Client: How does a binder grip a mostly helical surface where greasy side chains lie among charged ones? My target is an HPt domain-containing protein from Planctomycetaceae, and my binder is a nanobody.

Target sequence: MISTQNLEPVRSEYADDEDFAELLEMFAEEIPDRRQRLEAAFADQNIEEVKTLAHQLKGAGGGYGYPDLTVVAARLESACKELDSAAMQTHYEALHAYLARITH

Starting nanobody: QVQLQESGGGLVQPGGSLRLSCIASGRARFANSYGWFRQVPGKERTFVSGIGWINGDTYYVNSVKGRFTISRDRAKNTVYLQMNSLKPEDTAVYYCAAYRALNEETYWGQGTQVTVSS

This is the structural model for those sequences.
Amino acid sequence: MISTQNLEPVRSEYADDEDFAELLEMFAEEIPDRRQRLEAAFADQNIEEVKTLAHQLKGAGGGYGYPDLTVVAARLESACKELDSAAMQTHYEALHAYLARITH
Amino acid sequence: QVQLQESGGGLVQPGGSLRLSCIASGRARFANSYGWFRQVPGKERTFVSGIGWINGDTYYVNSVKGRFTISRDRAKNTVYLQMNSLKPEDTAVYYCAAYRALNEETYWGQGTQVTVSS
Repeated sequence: MISTQNLEPVRSEYADDEDFAELLEMFAEEIPDRRQRLEAAFADQNIEEVKTLAHQLKGAGGGYGYPDLTVVAARLESACKELDSAAMQTHYEALHAYLARITH
Repeated sequence: QVQLQESGGGLVQPGGSLRLSCIASGRARFANSYGWFRQVPGKERTFVSGIGWINGDTYYVNSVKGRFTISRDRAKNTVYLQMNSLKPEDTAVYYCAAYRALNEETYWGQGTQVTVSS
């Protein structure tokens, strides 16, 4: 379970590989913007944009060595497809908190 | 402003070999995966081979398995396709592609012609 009280940074599985440092840094630098866009879309009840952002984060997670990002983002995407408001709230909160922990 | 540049195509006899190269520049260097596609005139591009940039996992369409090898050189931002035991049906324009899942963006090279003919 991911909560706002879990502030421990999440590092890529490949964080110690110097060959990938620039690529991983660039990825991490894009995350605050994605988090803000997700927050704005959720506040506006723009389900399609929330779904799109979740889909993109799901697709990126494993490829950059963040498998838990893929899991959390997939749950939000699925809730959006089903229009399940309670699940959307729960998984939005989890993804939003998770994104704050990605640093380089 | 070419972000993927292919090279290494040409004319070769059946059973011959070619090595394609694809150099990434600009934002294409931050793609999470790369691949090779091929296109015969009048048909859609079809997948040939792919590689995860960071994890190195490779994928091949069945028709090239055992004959083609995809690889990467992390220091040169370069992807290769070693093509052995070439057949006339491998004749096509080969395109390098790079994929950034975060924004669902695909970068394409200009293509390089491979012709397998007697």

Consultant: It has to cover the nonpolar groups while leaving charges with water or a partner. All the structures here are computer models, and the binding outcomes are predictions drawn from them, not measurements. Numbering is sequential along each chain, with no antibody scheme.

At the start, the binder's Phe30 in CDR1, Trp53 and Ile54 in CDR2, and Leu102 in CDR3 make hydrophobic contacts. Its Arg29 and Arg100 form salt bridges with target Glu22 and Glu30, respectively, and its framework Arg74 pairs with target Asp17 and Asp19.

Client: What does Glu104Ser do in CDR3?

Consultant: The modelled interface improves, and this mutant becomes the running best. Glutamate both packs against target Gln56 and hydrogen-bonds to it, while serine keeps only the bond. A small, neutral donor or acceptor may be enough here, sparing the cost of restraining a long, charged side chain.

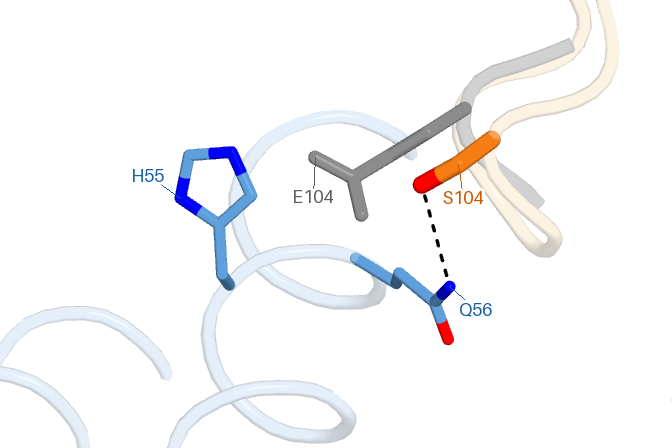
Glu104Ser, with the old side chain in gray, the new one in orange, and target His55 and Gln56 in blue. The close-ups each come from a single predicted structure, whose polar contacts are dashed; the text counts only contacts that most of the models share.

Client: What about Phe30Gly with Ile54Val?

Consultant: The pair is predicted to weaken binding greatly. In the running best, Phe30 lies against target Glu22, Leu23 and Met26, and Ile54 against target Tyr14, Phe20, Leu23 and Tyr64. The mutant cannot be placed reliably, so its contacts are unknown. Both substitutions remove hydrophobic surface, and glycine may loosen CDR1, but their effects cannot be separated.

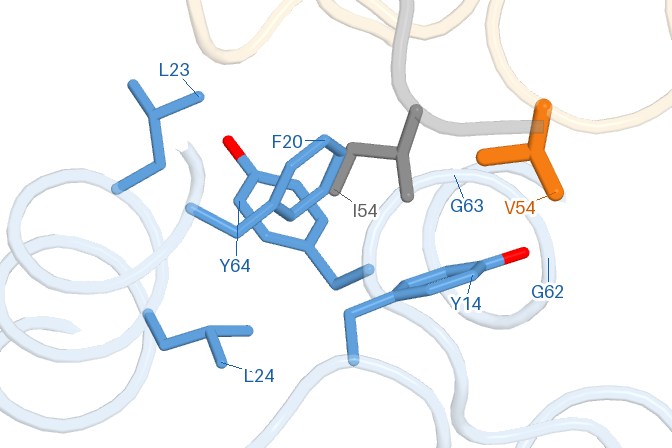
Ile54Val among target Tyr14, Phe20, Leu23 and Tyr64.

Client: And Phe30Tyr together with Leu102Gly?

Consultant: The predicted effect is strongly negative, with no dependable binding arrangement. Leu102 normally sits against target Phe27, Glu30, Arg34 and Ala60, and glycine has no side chain to fill that space. That is a plausible cause, though the new hydroxyl at binder position 30 could also contribute.

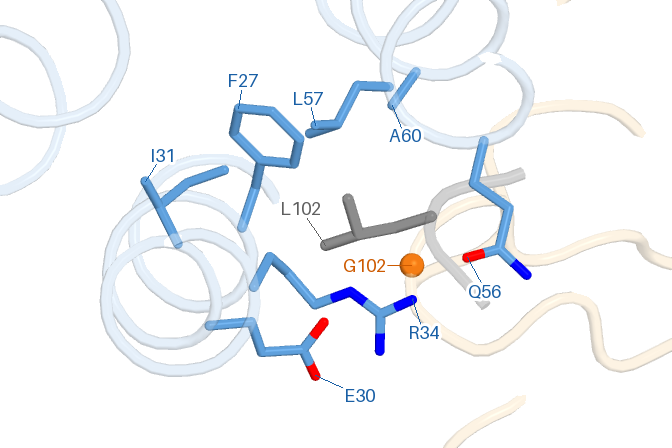
Leu102Gly, laid onto the earlier design's pose, near target Phe27, Glu30, Arg34 and Ala60.

Client: How does Asn103Gln fare in CDR3?

Consultant: The modelled interface deteriorates. Asparagine only grazes target Arg34 and Gln56, whereas the longer glutamine hydrogen-bonds to target Glu30. Some packing appears elsewhere, but binder Arg29 and Phe30 lose target Glu22, and binder Asn32 loses target Gly63. The new bond may come at the price of shifting CDR1.

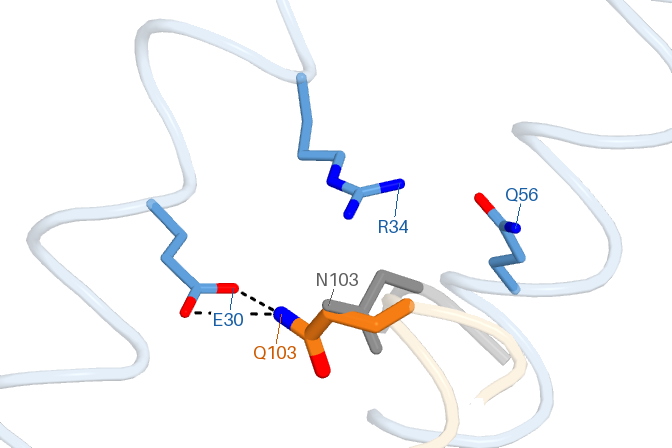
Asn103Gln beside target Glu30, Arg34 and Gln56.

Client: Suppose Asn32Val in CDR1 is combined with Ile54Thr.

Consultant: Predicted binding is far weaker, and the model offers no trustworthy placement. Asn32 ordinarily rests on target Gly63 and Tyr64, where a branched valine may fit poorly. Threonine brings a hydroxyl into the largely aromatic surroundings of binder position 54. Either substitution, or both, could be responsible.

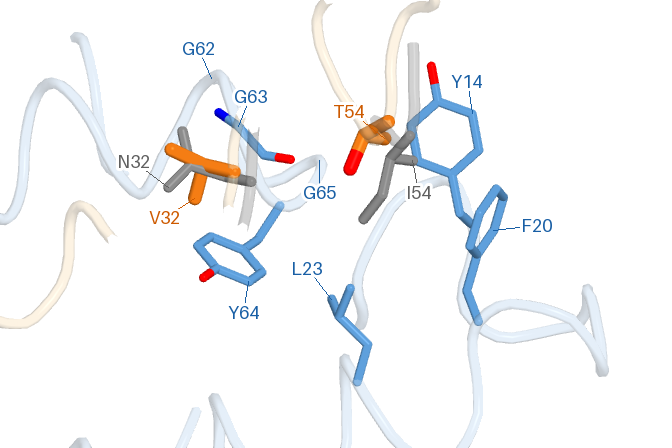
Asn32Val and Ile54Thr, superimposed on the earlier design's pose, with target Tyr14, Phe20, Gly63 and Tyr64.

Client: What happens with Arg27Lys and Phe30Arg, both in CDR1?

Consultant: The modelled interface deteriorates sharply. Arg27 just brushes target Met26, and lysine finds no lasting contact. Arg30 keeps the packing on target Met26 and the backbone hydrogen bond to target Tyr64, but gives up Glu22 and Leu23. Binder Arg29 also loses its salt bridge. An extra positive charge next to it may disturb the loop, although neither substitution is seen alone.

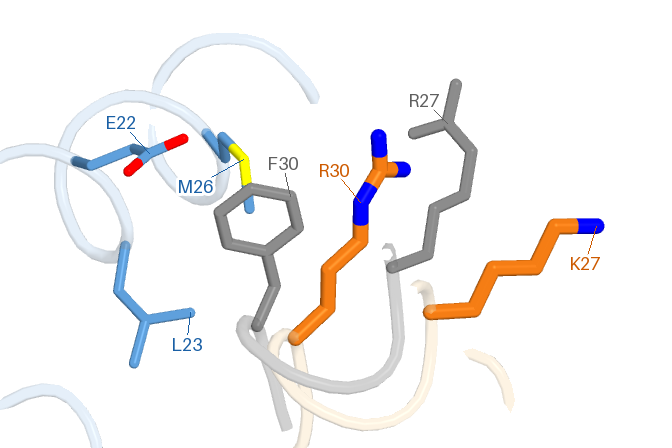
Arg27Lys and Phe30Arg with target Glu22, Leu23 and Met26.

Client: What about Ile54Met with Asn103Asp?

Consultant: Together they are predicted to strengthen binding, and both join Ser104 in the running best. Methionine retains all of isoleucine's partners and also reaches target Leu24, probably because it is longer and more flexible. Aspartate turns a marginal contact into a salt bridge with target Arg34, although binder Arg100 now lies near that same positive charge. Both new contacts look useful, and neither can claim the gain alone.

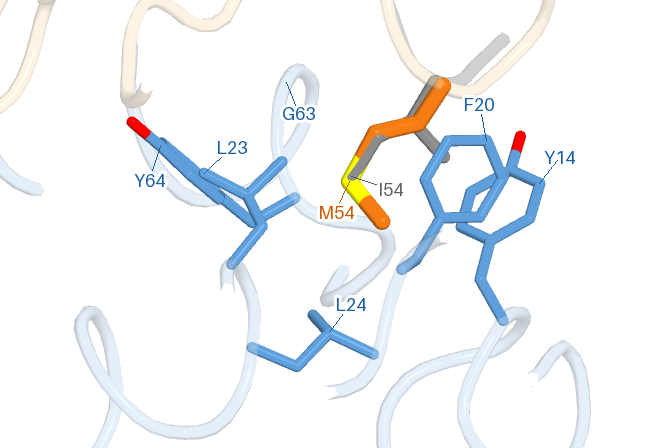
Ile54Met among target Tyr14, Phe20, Leu23, Leu24 and Tyr64.

Client: How does Trp53Tyr compare with that design?

Consultant: Its predicted effect is large and negative. Tryptophan packs against target Phe20, but tyrosine meets target Leu23 instead, and binder Arg74 loses its salt bridges to target Asp17 and Asp19. The broad indole ring may hold this side of the nanobody where those charges can pair.

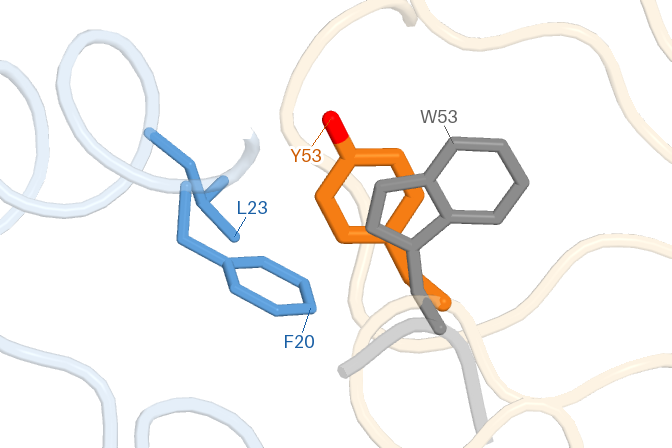
Trp53Tyr next to target Phe20 and Leu23.

Client: And Phe30Leu by itself?

Consultant: Predicted binding is essentially unchanged, so the running best keeps phenylalanine. Leucine preserves the contacts with target Leu23 and Met26 and the backbone bond to Tyr64. It drops target Glu22, and binder Ala101 loses target Ala60. An aromatic ring seems dispensable at this position.

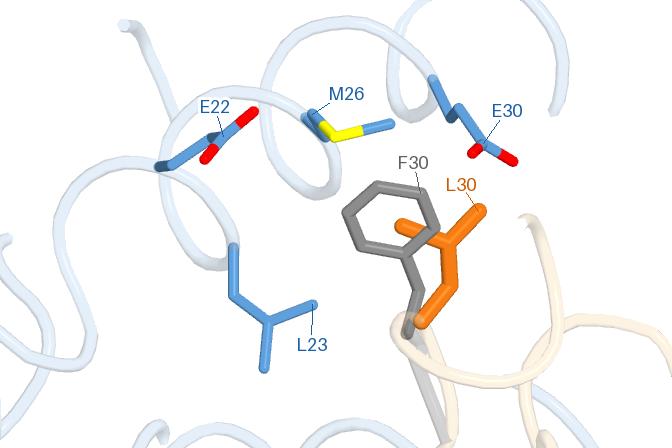
Phe30Leu with target Glu22, Leu23, Met26 and Glu30.

Client: What comes of Trp53Leu plus Ala101Tyr in CDR3?

Consultant: This mutant is predicted to bind much more weakly. Tyr101 covers target Gly59 and Ala60, as alanine does, so its bulk earns no new partner. Leu53 trades target Phe20 for Leu23, while binder Asn32 loses its packing and binder Met54 loses target Leu24. The resemblance to Trp53Tyr suggests that losing tryptophan matters, without clearing Tyr101.

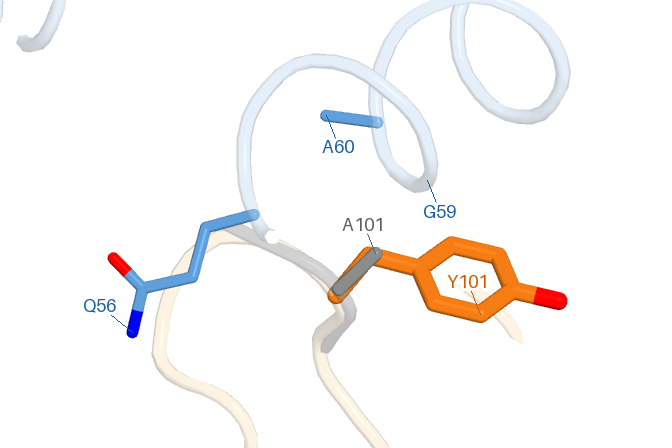
Ala101Tyr near target Gln56, Gly59 and Ala60.

Client: What does Phe30Ile do?

Consultant: It is predicted to weaken binding. Isoleucine keeps target Met26 but leaves Glu22 and Leu23 for Phe27, Glu30 and Tyr64. CDR1 gains hydrogen bonds, yet binder Asn32 stops packing against target Gly63 and Tyr64, and binder Met54 loses target Leu23. The rearrangement apparently costs more than it returns.

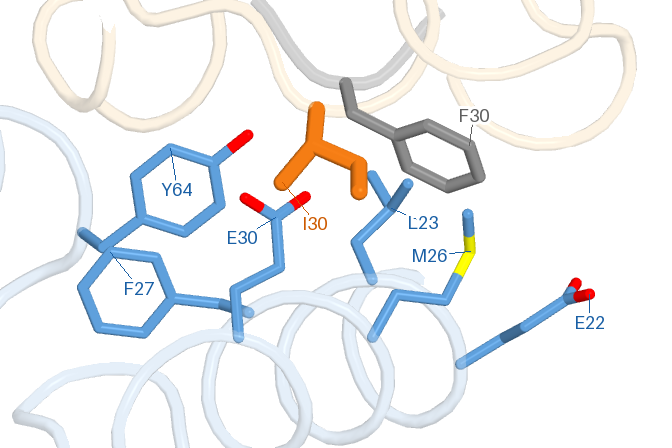
Phe30Ile with target Leu23, Met26, Phe27, Glu30 and Tyr64.

Client: And Phe30Val?

Consultant: The predicted effect is roughly neutral, and the substitution is not carried forward. Valine shifts much as isoleucine does, touching target Met26, Phe27 and Tyr64. The backbone bond to Tyr64 passes to binder Ala31, while binder Asn32 loses its packing and binder Asp103 its salt bridge. These contacts do not explain why valine fares better than isoleucine.

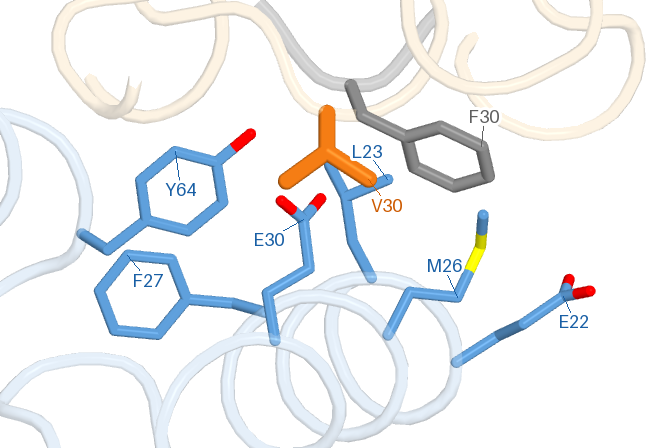
Phe30Val beside target Met26, Phe27 and Tyr64.

Client: How about Asn55Leu in CDR2 with Leu102Ile?

Consultant: The modelled interface deteriorates severely, leaving no credible docked arrangement. Asn55 has only a glancing contact with target Tyr14, whereas Leu102 is well seated against target Phe27 and its neighbours. Isoleucine branches nearer the backbone and may not fit there, but replacing the asparagine could also upset CDR2.

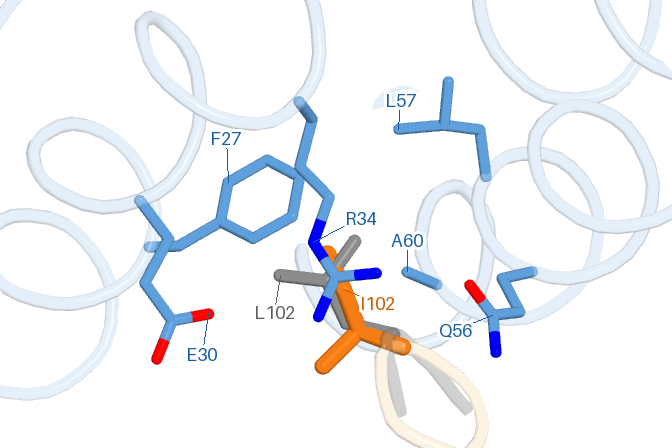
Leu102Ile among target Phe27, Glu30, Arg34 and Ala60.

Client: What if CDR2 carries Met54Phe and Asn55Phe?

Consultant: Binding is expected to weaken greatly, and again the nanobody has no well-defined placement. Methionine can bend among target Tyr14, Phe20, Leu23, Leu24 and Tyr64. Adjacent rigid rings may overcrowd that area, though the share of each is unknown.

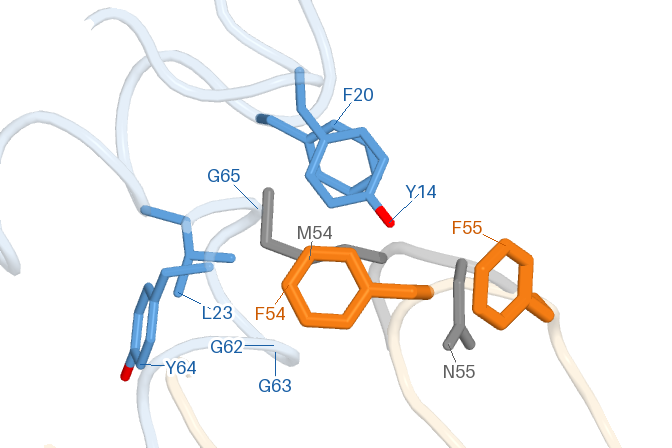
Met54Phe and Asn55Phe with target Tyr14, Phe20, Leu23 and Tyr64.

Client: And Trp53Ile with Met54Ile?

Consultant: The predicted effect is heavily negative. Ile53 loses target Phe20 and finds no stable replacement, Ile54 touches only target Tyr14 and Gly63, and binder Arg74 loses target Asp17. Isoleucine at 54 packs more broadly in the starting design, which suggests that it depends on the neighbouring tryptophan.

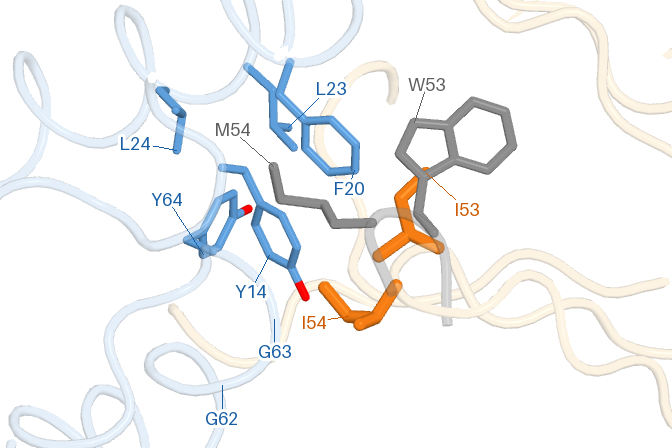
Trp53Ile and Met54Ile near target Tyr14, Phe20, Gly63 and Tyr64.

Client: What about Phe30Met with Asn32Asp?

Consultant: The modelled interface improves, making this mutant the running best. Methionine keeps target Met26 and the backbone bond to Tyr64, but no longer touches Glu22 or Leu23. Aspartate rests on target Gly63 and Tyr64, just as asparagine does. With no new partner, the contacts leave the gain unexplained, and the credit belongs to the pair.

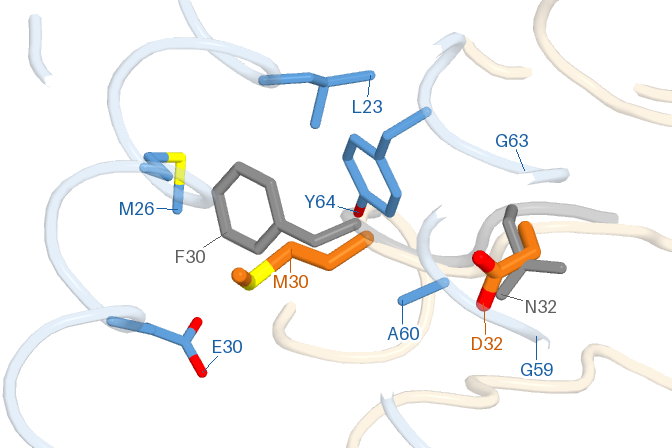
Phe30Met and Asn32Asp with target Met26, Gly63 and Tyr64.

Client: How does Leu102Phe fare on that background?

Consultant: It is predicted to weaken binding markedly. Phenylalanine keeps leucine's partners, adds target Ile31 and Leu57, and makes a backbone hydrogen bond to target Arg34. Those contacts alone do not account for the loss. The ring may be too large to sit without strain, so touching more residues need not mean fitting better.

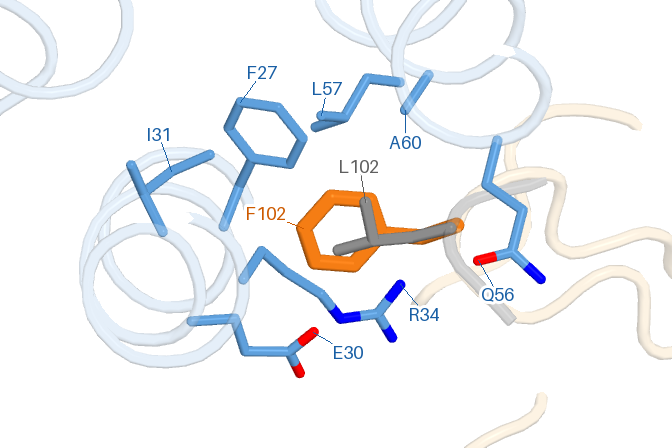
Leu102Phe among target Phe27, Ile31, Arg34, Leu57 and Ala60.

Client: Which design comes out best overall?

Consultant: The one carrying Phe30Met, Asn32Asp, Ile54Met, Asn103Asp and Glu104Ser. Its interface is modelled with confidence, and its predicted binding is far better than that of the starting nanobody.

Final sequence: QVQLQESGGGLVQPGGSLRLSCIASGRARMADSYGWFRQVPGKERTFVSGIGWMNGDTYYVNSVKGRFTISRDRAKNTVYLQMNSLKPEDTAVYYCAAYRALDSETYWGQGTQVTVSS

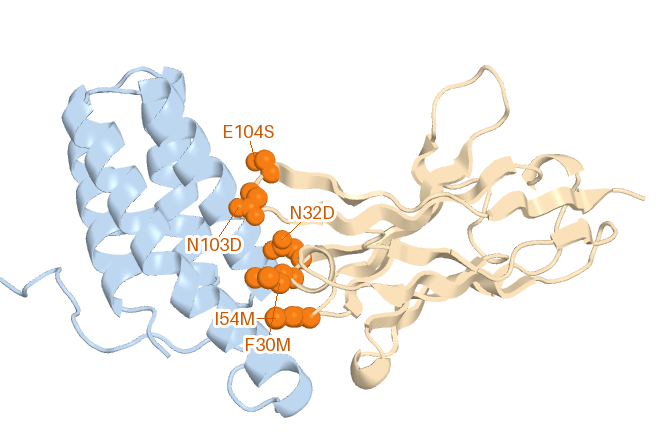
The whole final complex, with the target in pale blue, the binder in pale orange, and side chains that differ from the start as orange spheres.

Client: So what does this target want from a binder?

Consultant: The predictions favor hydrophobic side chains of particular shapes. On the binder, these are tryptophan at 53 against target Phe20, a flexible methionine at 54 reaching among target Tyr14, Leu23, Leu24 and Tyr64, and leucine at 102 against target Phe27 and Ala60. Binder position 30, beside target Met26, is more tolerant: phenylalanine, leucine and valine perform similarly, and methionine does better when paired with Asp32, although isoleucine does worse.

Around that core, the favored design has arginines at 29, 74 and 100 facing the target's acids, aspartate at 103 facing target Arg34, and a small serine at 104 bonding to target Gln56.

The predictions argue against replacing binder Trp53 or Leu102, or putting glutamine at 103. Glycine or arginine at 30, and valine, threonine or phenylalanine at 54, also look risky, though each appears only alongside another substitution. An added contact is worth pursuing when the rest of the interface stays seated.